Mutations in a minibinder against toxin ParE1/3/4

Target, toxin ParE1/3/4: MTRLTVSAEAQVDLDGIAEYIARDNLAAAEQFVDKLAGMFDRLCEGPGIGSPRDDLMPGLRGRAFGSYIIYYLARHEVLEIVRVIHGARDQAKIFGALPNPSD

Starting binder: SAELKRVLRRALRARVIEGMAELLGEPGHPVVLELRAIDDKEEFRAAAERVLDGIDEDSLSPRKRKIVAEIRKTLARFQ

Folding the sequences together gives this model.
Amino acid sequence: MTRLTVSAEAQVDLDGIAEYIARDNLAAAEQFVDKLAGMFDRLCEGPGIGSPRDDLMPGLRGRAFGSYIIYYLARHEVLEIVRVIHGARDQAKIFGALPNPSD
Amino acid sequence: SAELKRVLRRALRARVIEGMAELLGEPGHPVVLELRAIDDKEEFRAAAERVLDGIDEDSLSPRKRKIVAEIRKTLARFQ
Repeated sequence: MTRLTVSAEAQVDLDGIAEYIARDNLAAAEQFVDKLAGMFDRLCEGPGIGSPRDDLMPGLRGRAFGSYIIYYLARHEVLEIVRVIHGARDQAKIFGALPNPSD
Repeated sequence: SAELKRVLRRALRARVIEGMAELLGEPGHPVVLELRAIDDKEEFRAAAERVLDGIDEDSLSPRKRKIVAEIRKTLARFQ
């Protein structure tokens, strides 16, 4: 069974999104979390349903989820959620701020 | 999943704290600061409920009564 992990950066992403939604609509925040849990389960069952994004980070995959993109790495029965970012943001700029392997 | 339940709990917690700050008139109110320091979810819920139980709701403006009702509704969703 694939184990799910959530990076520290992704936890901050998710906290901000959930707080933003809950400010205006508590039920919408609950629904967002429920639907996201279902999507994480699907990614664990079949990590290939997202698109490769090696342009952002070696081995990275991305999957659209509403207005957001779920970025993840799949390694040896571990699925790591790396970031969850609004699709309108500059993805390359956001990942450029993360440590990258040199060369 | 446990990760996502924690995300929701933190969002609900933040909403309670914002509501308390609005109710009590300032984010730096000693009661608000005390609530921010509580990490345990059951301890936080119990402390927040004790604050609300000590309020004379009949003396509140309609706006503040609505704030109290929203805080109670949010606390009821803690799991």

All structures and outcomes below were computed, and none was measured by experiment.

1. With E3I and R13K, the binder was predicted to bind better. In the first helix, I3 kept the contact that E3 had made with target V6 and also reached target Q11. Binder R6 gained a salt bridge to target D15, while neither residue at position 13 touched the target consistently. A nonpolar side chain plausibly suited the valine better than a charged one, though E3I was not tested alone. Both mutations were carried forward.

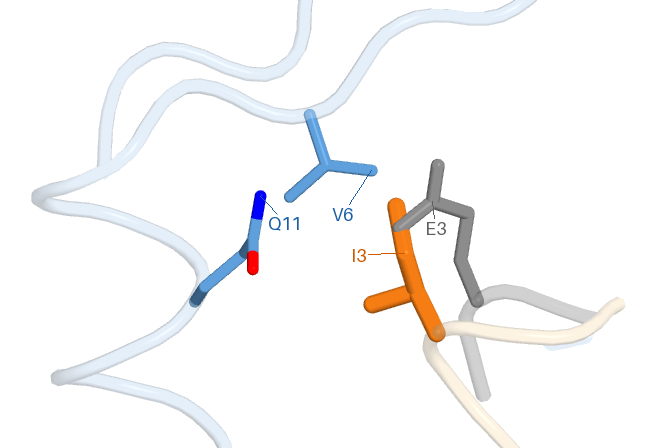
E3I near target V6 and Q11, with the old side chain in gray, the new one in orange and target residues in blue. Only one of the repeated predictions is pictured each time, with dashes for its possible hydrogen bonds; the description keeps to bonds found in a majority of the models.

2. Once R15L and K73E went in, the best design so far was outperformed by a wide predicted margin. Binder R15 had hydrogen-bonded to the backbone of target R23, whereas L15 nestled against target A22 and R23. In the fourth helix, E73 met target L26, which K73 had not steadily reached. Removing a positive charge beside the target's arginine may have helped. The contacts of binder I3 and R6 with target Q11 and the R6 salt bridge disappeared, but both mutations were kept.

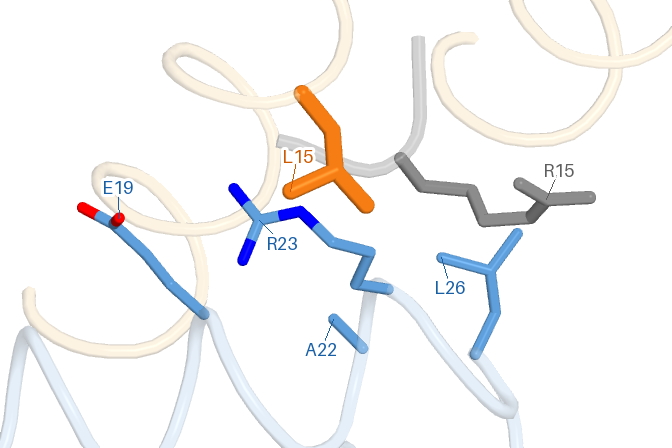
R15L with target E19, A22, R23 and L26.

3. In terms of predicted binding, I3N with R77K was a large step backward. Binder N3 still touched target V6, but with a polar amide. In the fourth helix, K77 retained target L26 but lost the packing and salt bridge that R77 had made with target E30, and binder E73 left target L26. These losses apparently outweighed new contacts from binder R10 to target D15 and binder L12 to target L26. The variant was dropped.

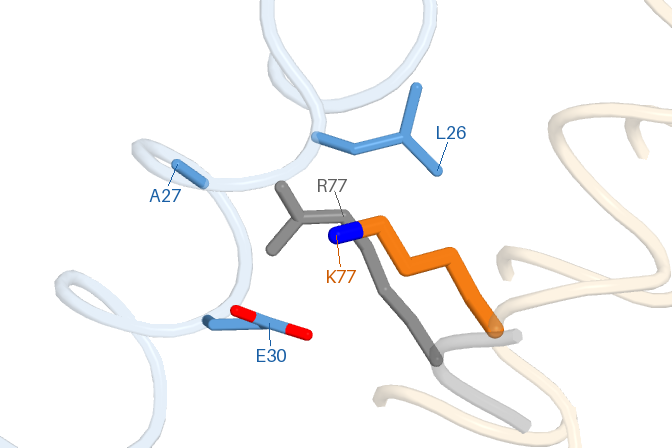
R77K with target L26, A27 and E30.

4. Upon mutation to I3V, V7I and L15V, the modelled complex formed about as readily as before. Binder V3 touched target V6 and Q11, I7 stayed on target L14, and V15 kept target A22 and R23. These positions seemed to tolerate small size changes among branched, nonpolar side chains. With no clear gain, the variant was not adopted.

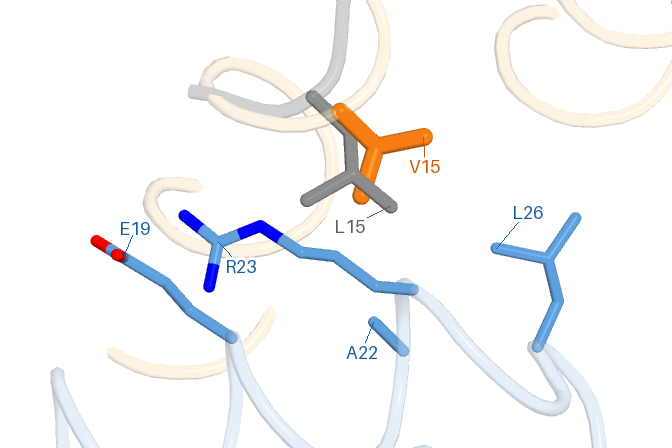
L15V with target E19, A22, R23 and L26.

5. Per the model, L15R with R77Y probably impaired recognition of the target. Binder R15 hydrogen-bonded to the backbone of target A22 and touched target L26, replacing the leucine's packing against target A22 and R23. Binder Y77 gave up the salt bridge to target E30 but lay across target L26, A27 and E30. The arginine was a plausible culprit, since it reversed part of variant 2. Neither mutation was kept.

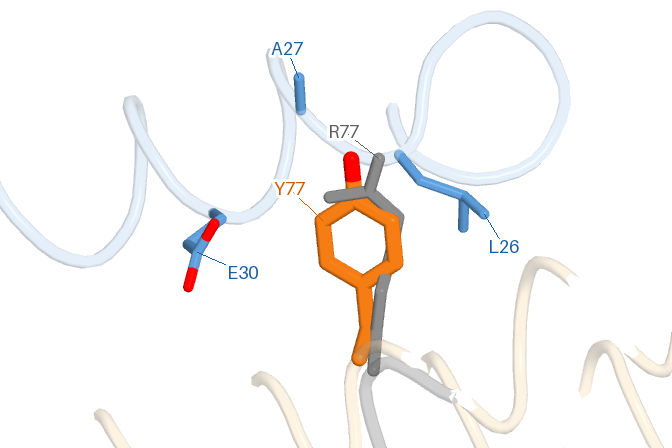
R77Y with target L26, A27 and E30.

6. Scoring placed L4Y, L12Y and A14Q far below the best design so far in predicted binding. Binder L4 had sat against the hydrophobic patch of target L36, A37 and F40, but Y4 reached only target V33 and A37, perhaps because its rigid ring fitted poorly. Binder Y12 added packing and hydrogen bonds to the target's L26 backbone and E30, and Q14 remained on target E19. The added bonds did not rescue the variant, which was discarded.

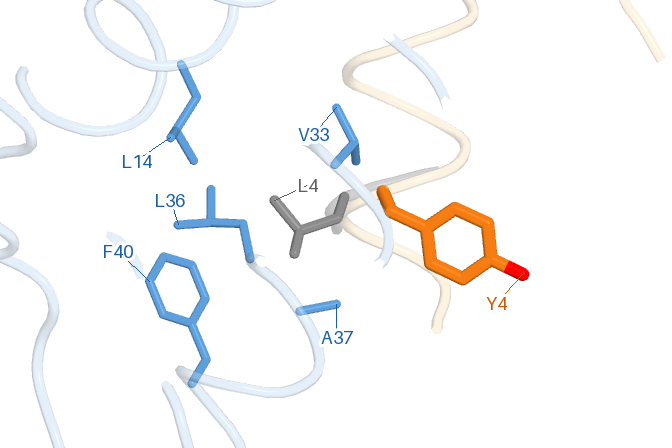
L4Y with target L14, V33, L36, A37 and F40.

7. When the binder took on I3V and A11Q, the predicted result was a large loss of binding. The model could not place it reliably, so the new contacts were unknown. Binder A11 had sat against target A18 and E19, where there was probably little room for glutamine. Because V3 had been tolerated in variant 4, A11Q was the likelier cause. The variant was set aside.

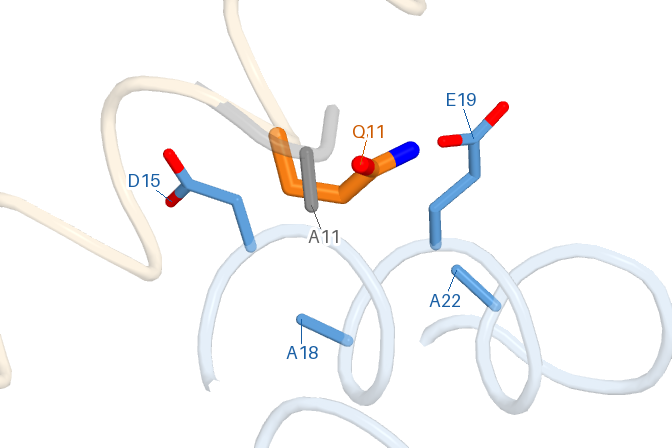
A11Q with target D15, A18, E19 and A22.

8. With I3P and A11E in place, the best design so far remained much the better predicted binder, and no trustworthy binding arrangement emerged. Proline, replacing the isoleucine on target V6, might have disturbed the start of the first helix. Glutamate at binder position 11 would have brought both bulk and a like charge toward target E19. Neither was retained.

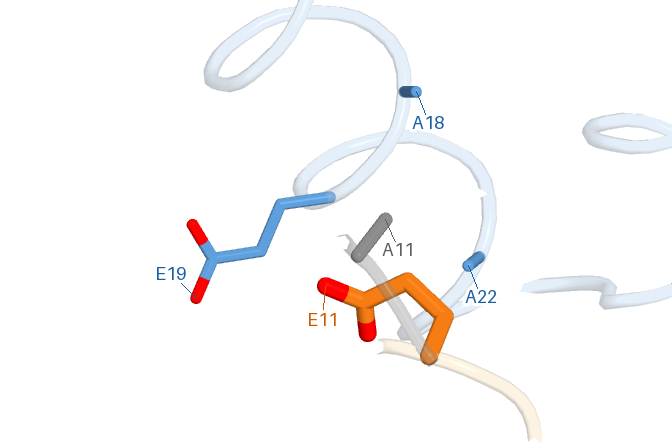
A11E with target A18, E19 and A22.

9. For predicted binding, K5D, V7K and E73R together were a major setback, leaving the binder's position uncertain. Binder K5 had only grazed target V33, while V7 had rested on target L14 and E73 on target L26. Lysine would have been a poor partner for target L14, and two charges were also reversed, so the cause could not be singled out. All three were dropped.

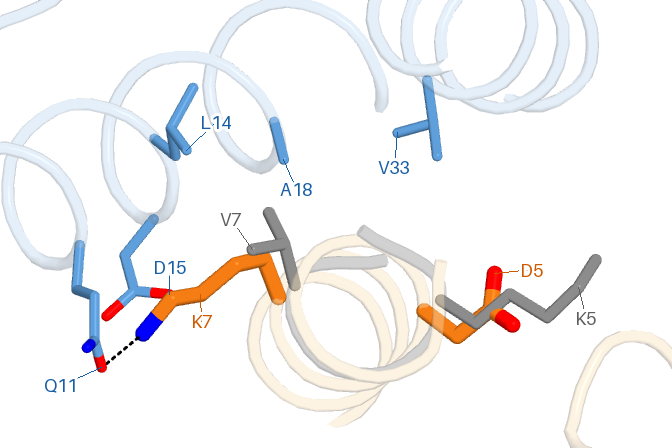
V7K and K5D with target Q11, L14, D15, A18 and V33.

10. After L4K and L8Q, the complex was predicted to form far less readily, and its geometry was unresolved. Binder L4 had covered target L36, A37 and F40, and binder L8 had covered target A29, E30 and V33. Making both polar probably removed much of the helix's hydrophobic grip. The leucines stayed.

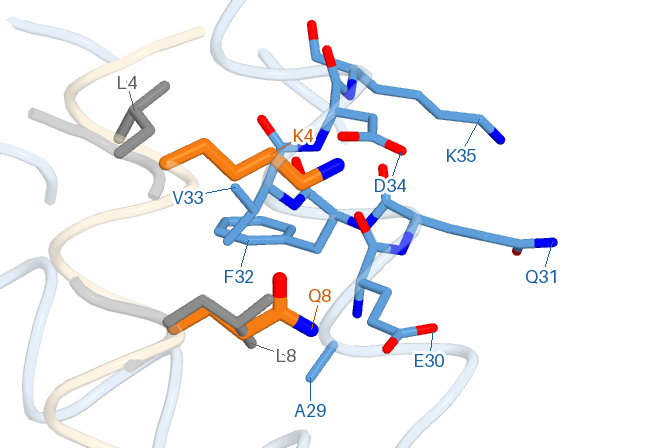
L4K and L8Q, with the variant overlaid on the earlier design's pose, near target A29, E30, V33 and D34.

11. According to the model, S1R with A11E probably impaired recognition severely, and no dependable complex was obtained. The binder's N-terminal S1 had only brushed target A37. As in variants 7 and 8, a larger residue replaced the alanine facing target A18 and E19, strengthening the inference that this spot needed a small side chain. The variant was rejected.

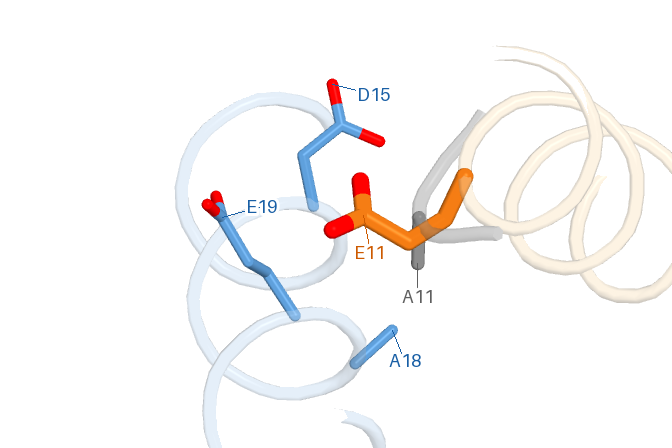
A11E with target D15, A18 and E19.

12. L8M with E73D scored below the best design so far in predicted binding. Binder M8 kept target A29 and E30 but lost the leucine's contact with target V33. The shorter D73 hardly reached target L26. Either thinning of the nonpolar packing could have explained the decline, and neither mutation was kept.

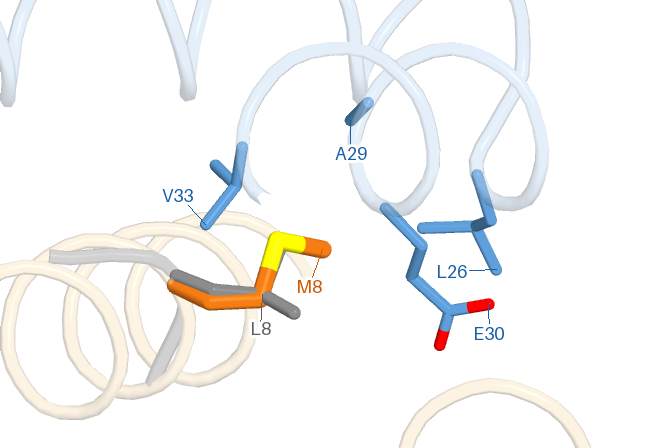
L8M with target L26, A29, E30 and V33.

13. Giving the binder I3Q, L8A and R77N brought a large predicted loss of binding, with no credible placement on the target. Glutamine replaced a nonpolar partner of target V6, alanine offered little to cover target A29, E30 and V33, and asparagine could not form the salt bridge to target E30. Several parts of the interface were probably weakened at once. The variant was discarded.

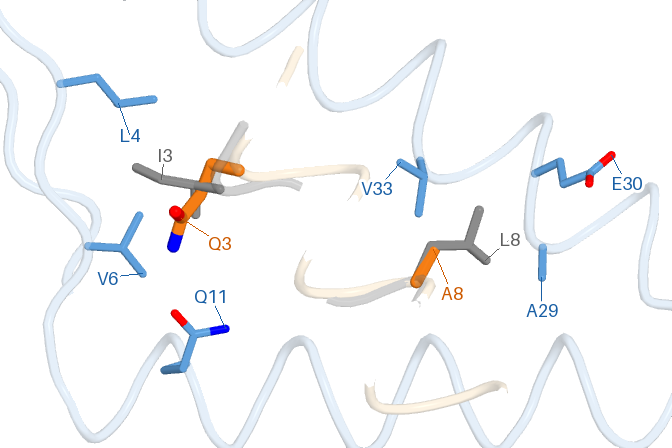
I3Q and L8A, with the variant overlaid on the earlier design's pose, near target V6, Q11, A29, E30 and V33.

14. Against L12W with E18D, the best design so far stayed the better predicted binder. Binder L12 had only skimmed target A22 and L26, whereas W12 pressed against target L26 and E30. Binder D18 preserved the glutamate's salt bridge to target R23. The contacts did not explain the decline, though an aromatic at position 12 had also accompanied a loss in variant 6. Neither mutation was adopted.

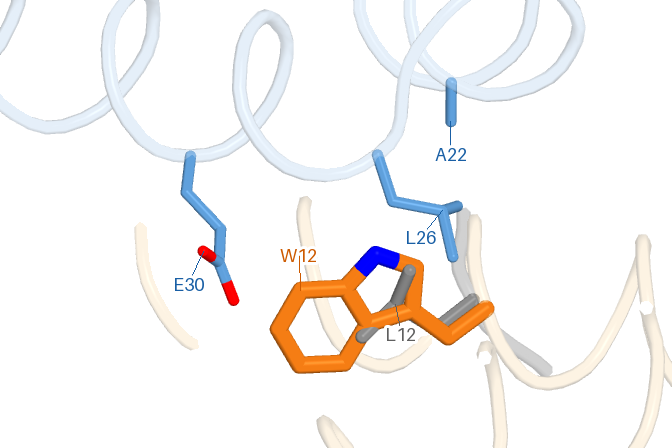
L12W with target A22, L26 and E30.

15. In predicted binding, S1Q, L4E and E73V were a long step backward. Binder E4 touched target V33 and A37 but abandoned target L36 and F40, suggesting that a carboxylate did not suit that hydrophobic patch. Binder Q1 made no lasting contact, V73 scarcely reached target L26, and binder E18 came near the like charge of target E19. The variant was dropped.

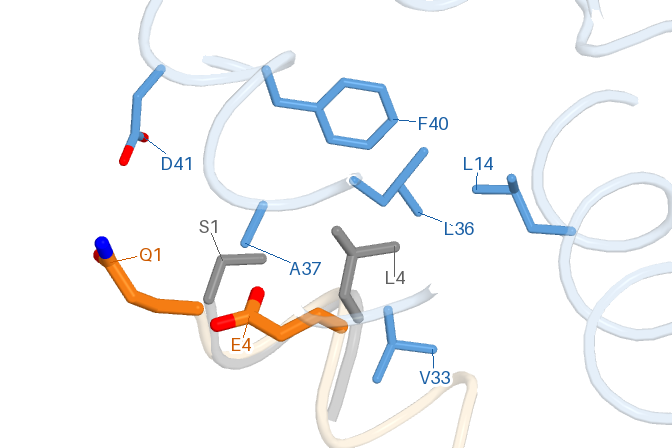
L4E and S1Q with target L14, V33, L36, A37, F40 and D41.

16. Upon introduction of K5R, A14V and R77Y, the modelled complex formed more readily. Where binder K5 had merely grazed target V33, R5 formed salt bridges with target E30 and D34. Binder V14 stayed against target E19, and Y77 exchanged its predecessor's salt bridge for a spread over target L26, A27 and E30. R5 may have compensated by taking over the pairing with target E30. Since Y77 had also appeared in the weaker variant 5, its own contribution remained uncertain. All three were carried forward.

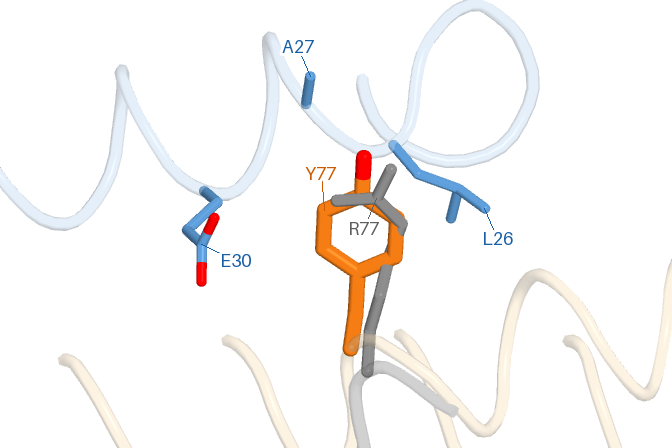
R77Y with target L26, A27 and E30.

17. Per the model, I3M with L4M probably left recognition intact. Binder M3 added target F40 to its contact with target V6, and M4 kept the leucine's partners while extending to target L14 and V33. Flexible, nonpolar methionine seemed to fit, but its wider reach brought no clear gain, and the variant was not adopted.

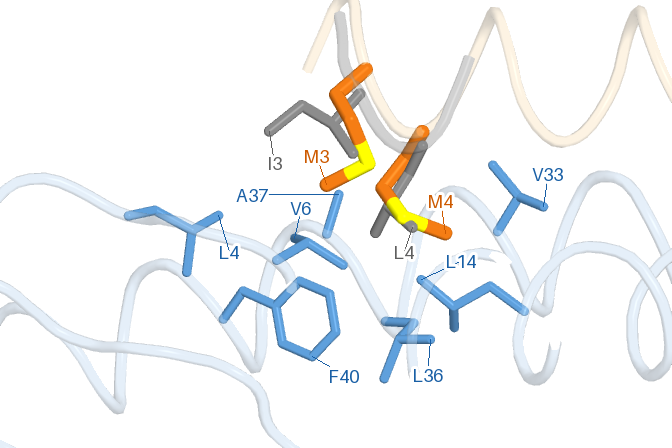
L4M and I3M with target L4, V6, L14, V33, L36, A37 and F40.

18. Scoring put I3M with L8F about level with the best design so far in predicted binding. Binder M3 again touched target V6 and F40, and F8 covered target A29, E30 and V33 as leucine had. The site apparently had room for a ring without rewarding it. Neither mutation was kept.

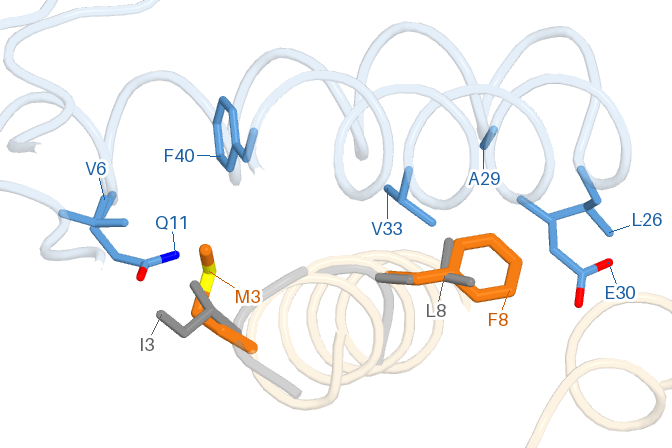
L8F and I3M with target V6, Q11, L26, A29, E30, V33 and F40.

19. When the binder took on L4M and L8F, predicted binding was essentially unchanged. Binder M4 again extended to target L14 and V33, F8 kept the leucine's partners, and binder I3 gained a contact with target L4. Extra nonpolar contact again seemed to add little, and the variant was not carried forward.

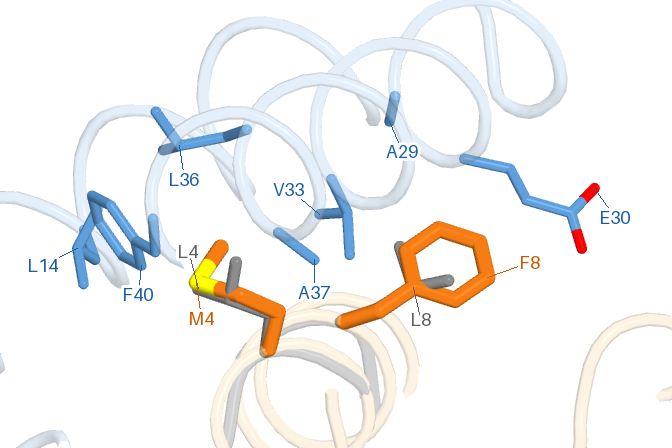
L4M and L8F with target L14, A29, E30, V33, L36, A37 and F40.

The best design overall was variant 16, carrying E3I, K5R, R13K, A14V, R15L, K73E and R77Y. Its interface was modelled with confidence, and it was predicted to bind far better than the starting binder.

Final binder: SAILRRVLRRALKVLVIEGMAELLGEPGHPVVLELRAIDDKEEFRAAAERVLDGIDEDSLSPRKRKIVAEIRETLAYFQ

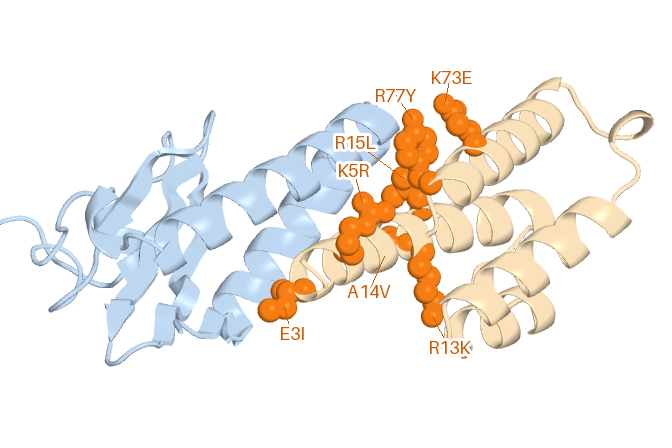
The final complex, with the target in pale blue, the binder in pale orange and side chains that differ from the start as orange spheres.

The predictions favored a nonpolar face along the binder's first helix. That meant isoleucine, valine or methionine at position 3 against target V6, leucine or methionine at 4 against target L36, A37 and F40, and valine or isoleucine at 7 against target L14. Position 8 took leucine or phenylalanine over target V33, position 11 a small alanine against target A18 and E19, and position 15 leucine or valine against target A22 and R23.

Around this face, the favored design paired binder R5 with target E30 and D34, binder R10 with target D15, and binder E18 with target R23, while binder V14 rested on target E19. From the fourth helix, binder E73, T74 and Y77 covered target L26.

Although mutations were always tested in combination, the predictions argued against polar or charged residues at binder positions 3, 4, 7 and 8, and against glutamine or glutamate at 11. They also disfavored tyrosine at 4, aromatics at 12, arginine at 15, shorter side chains at 73, and lysine or asparagine at 77.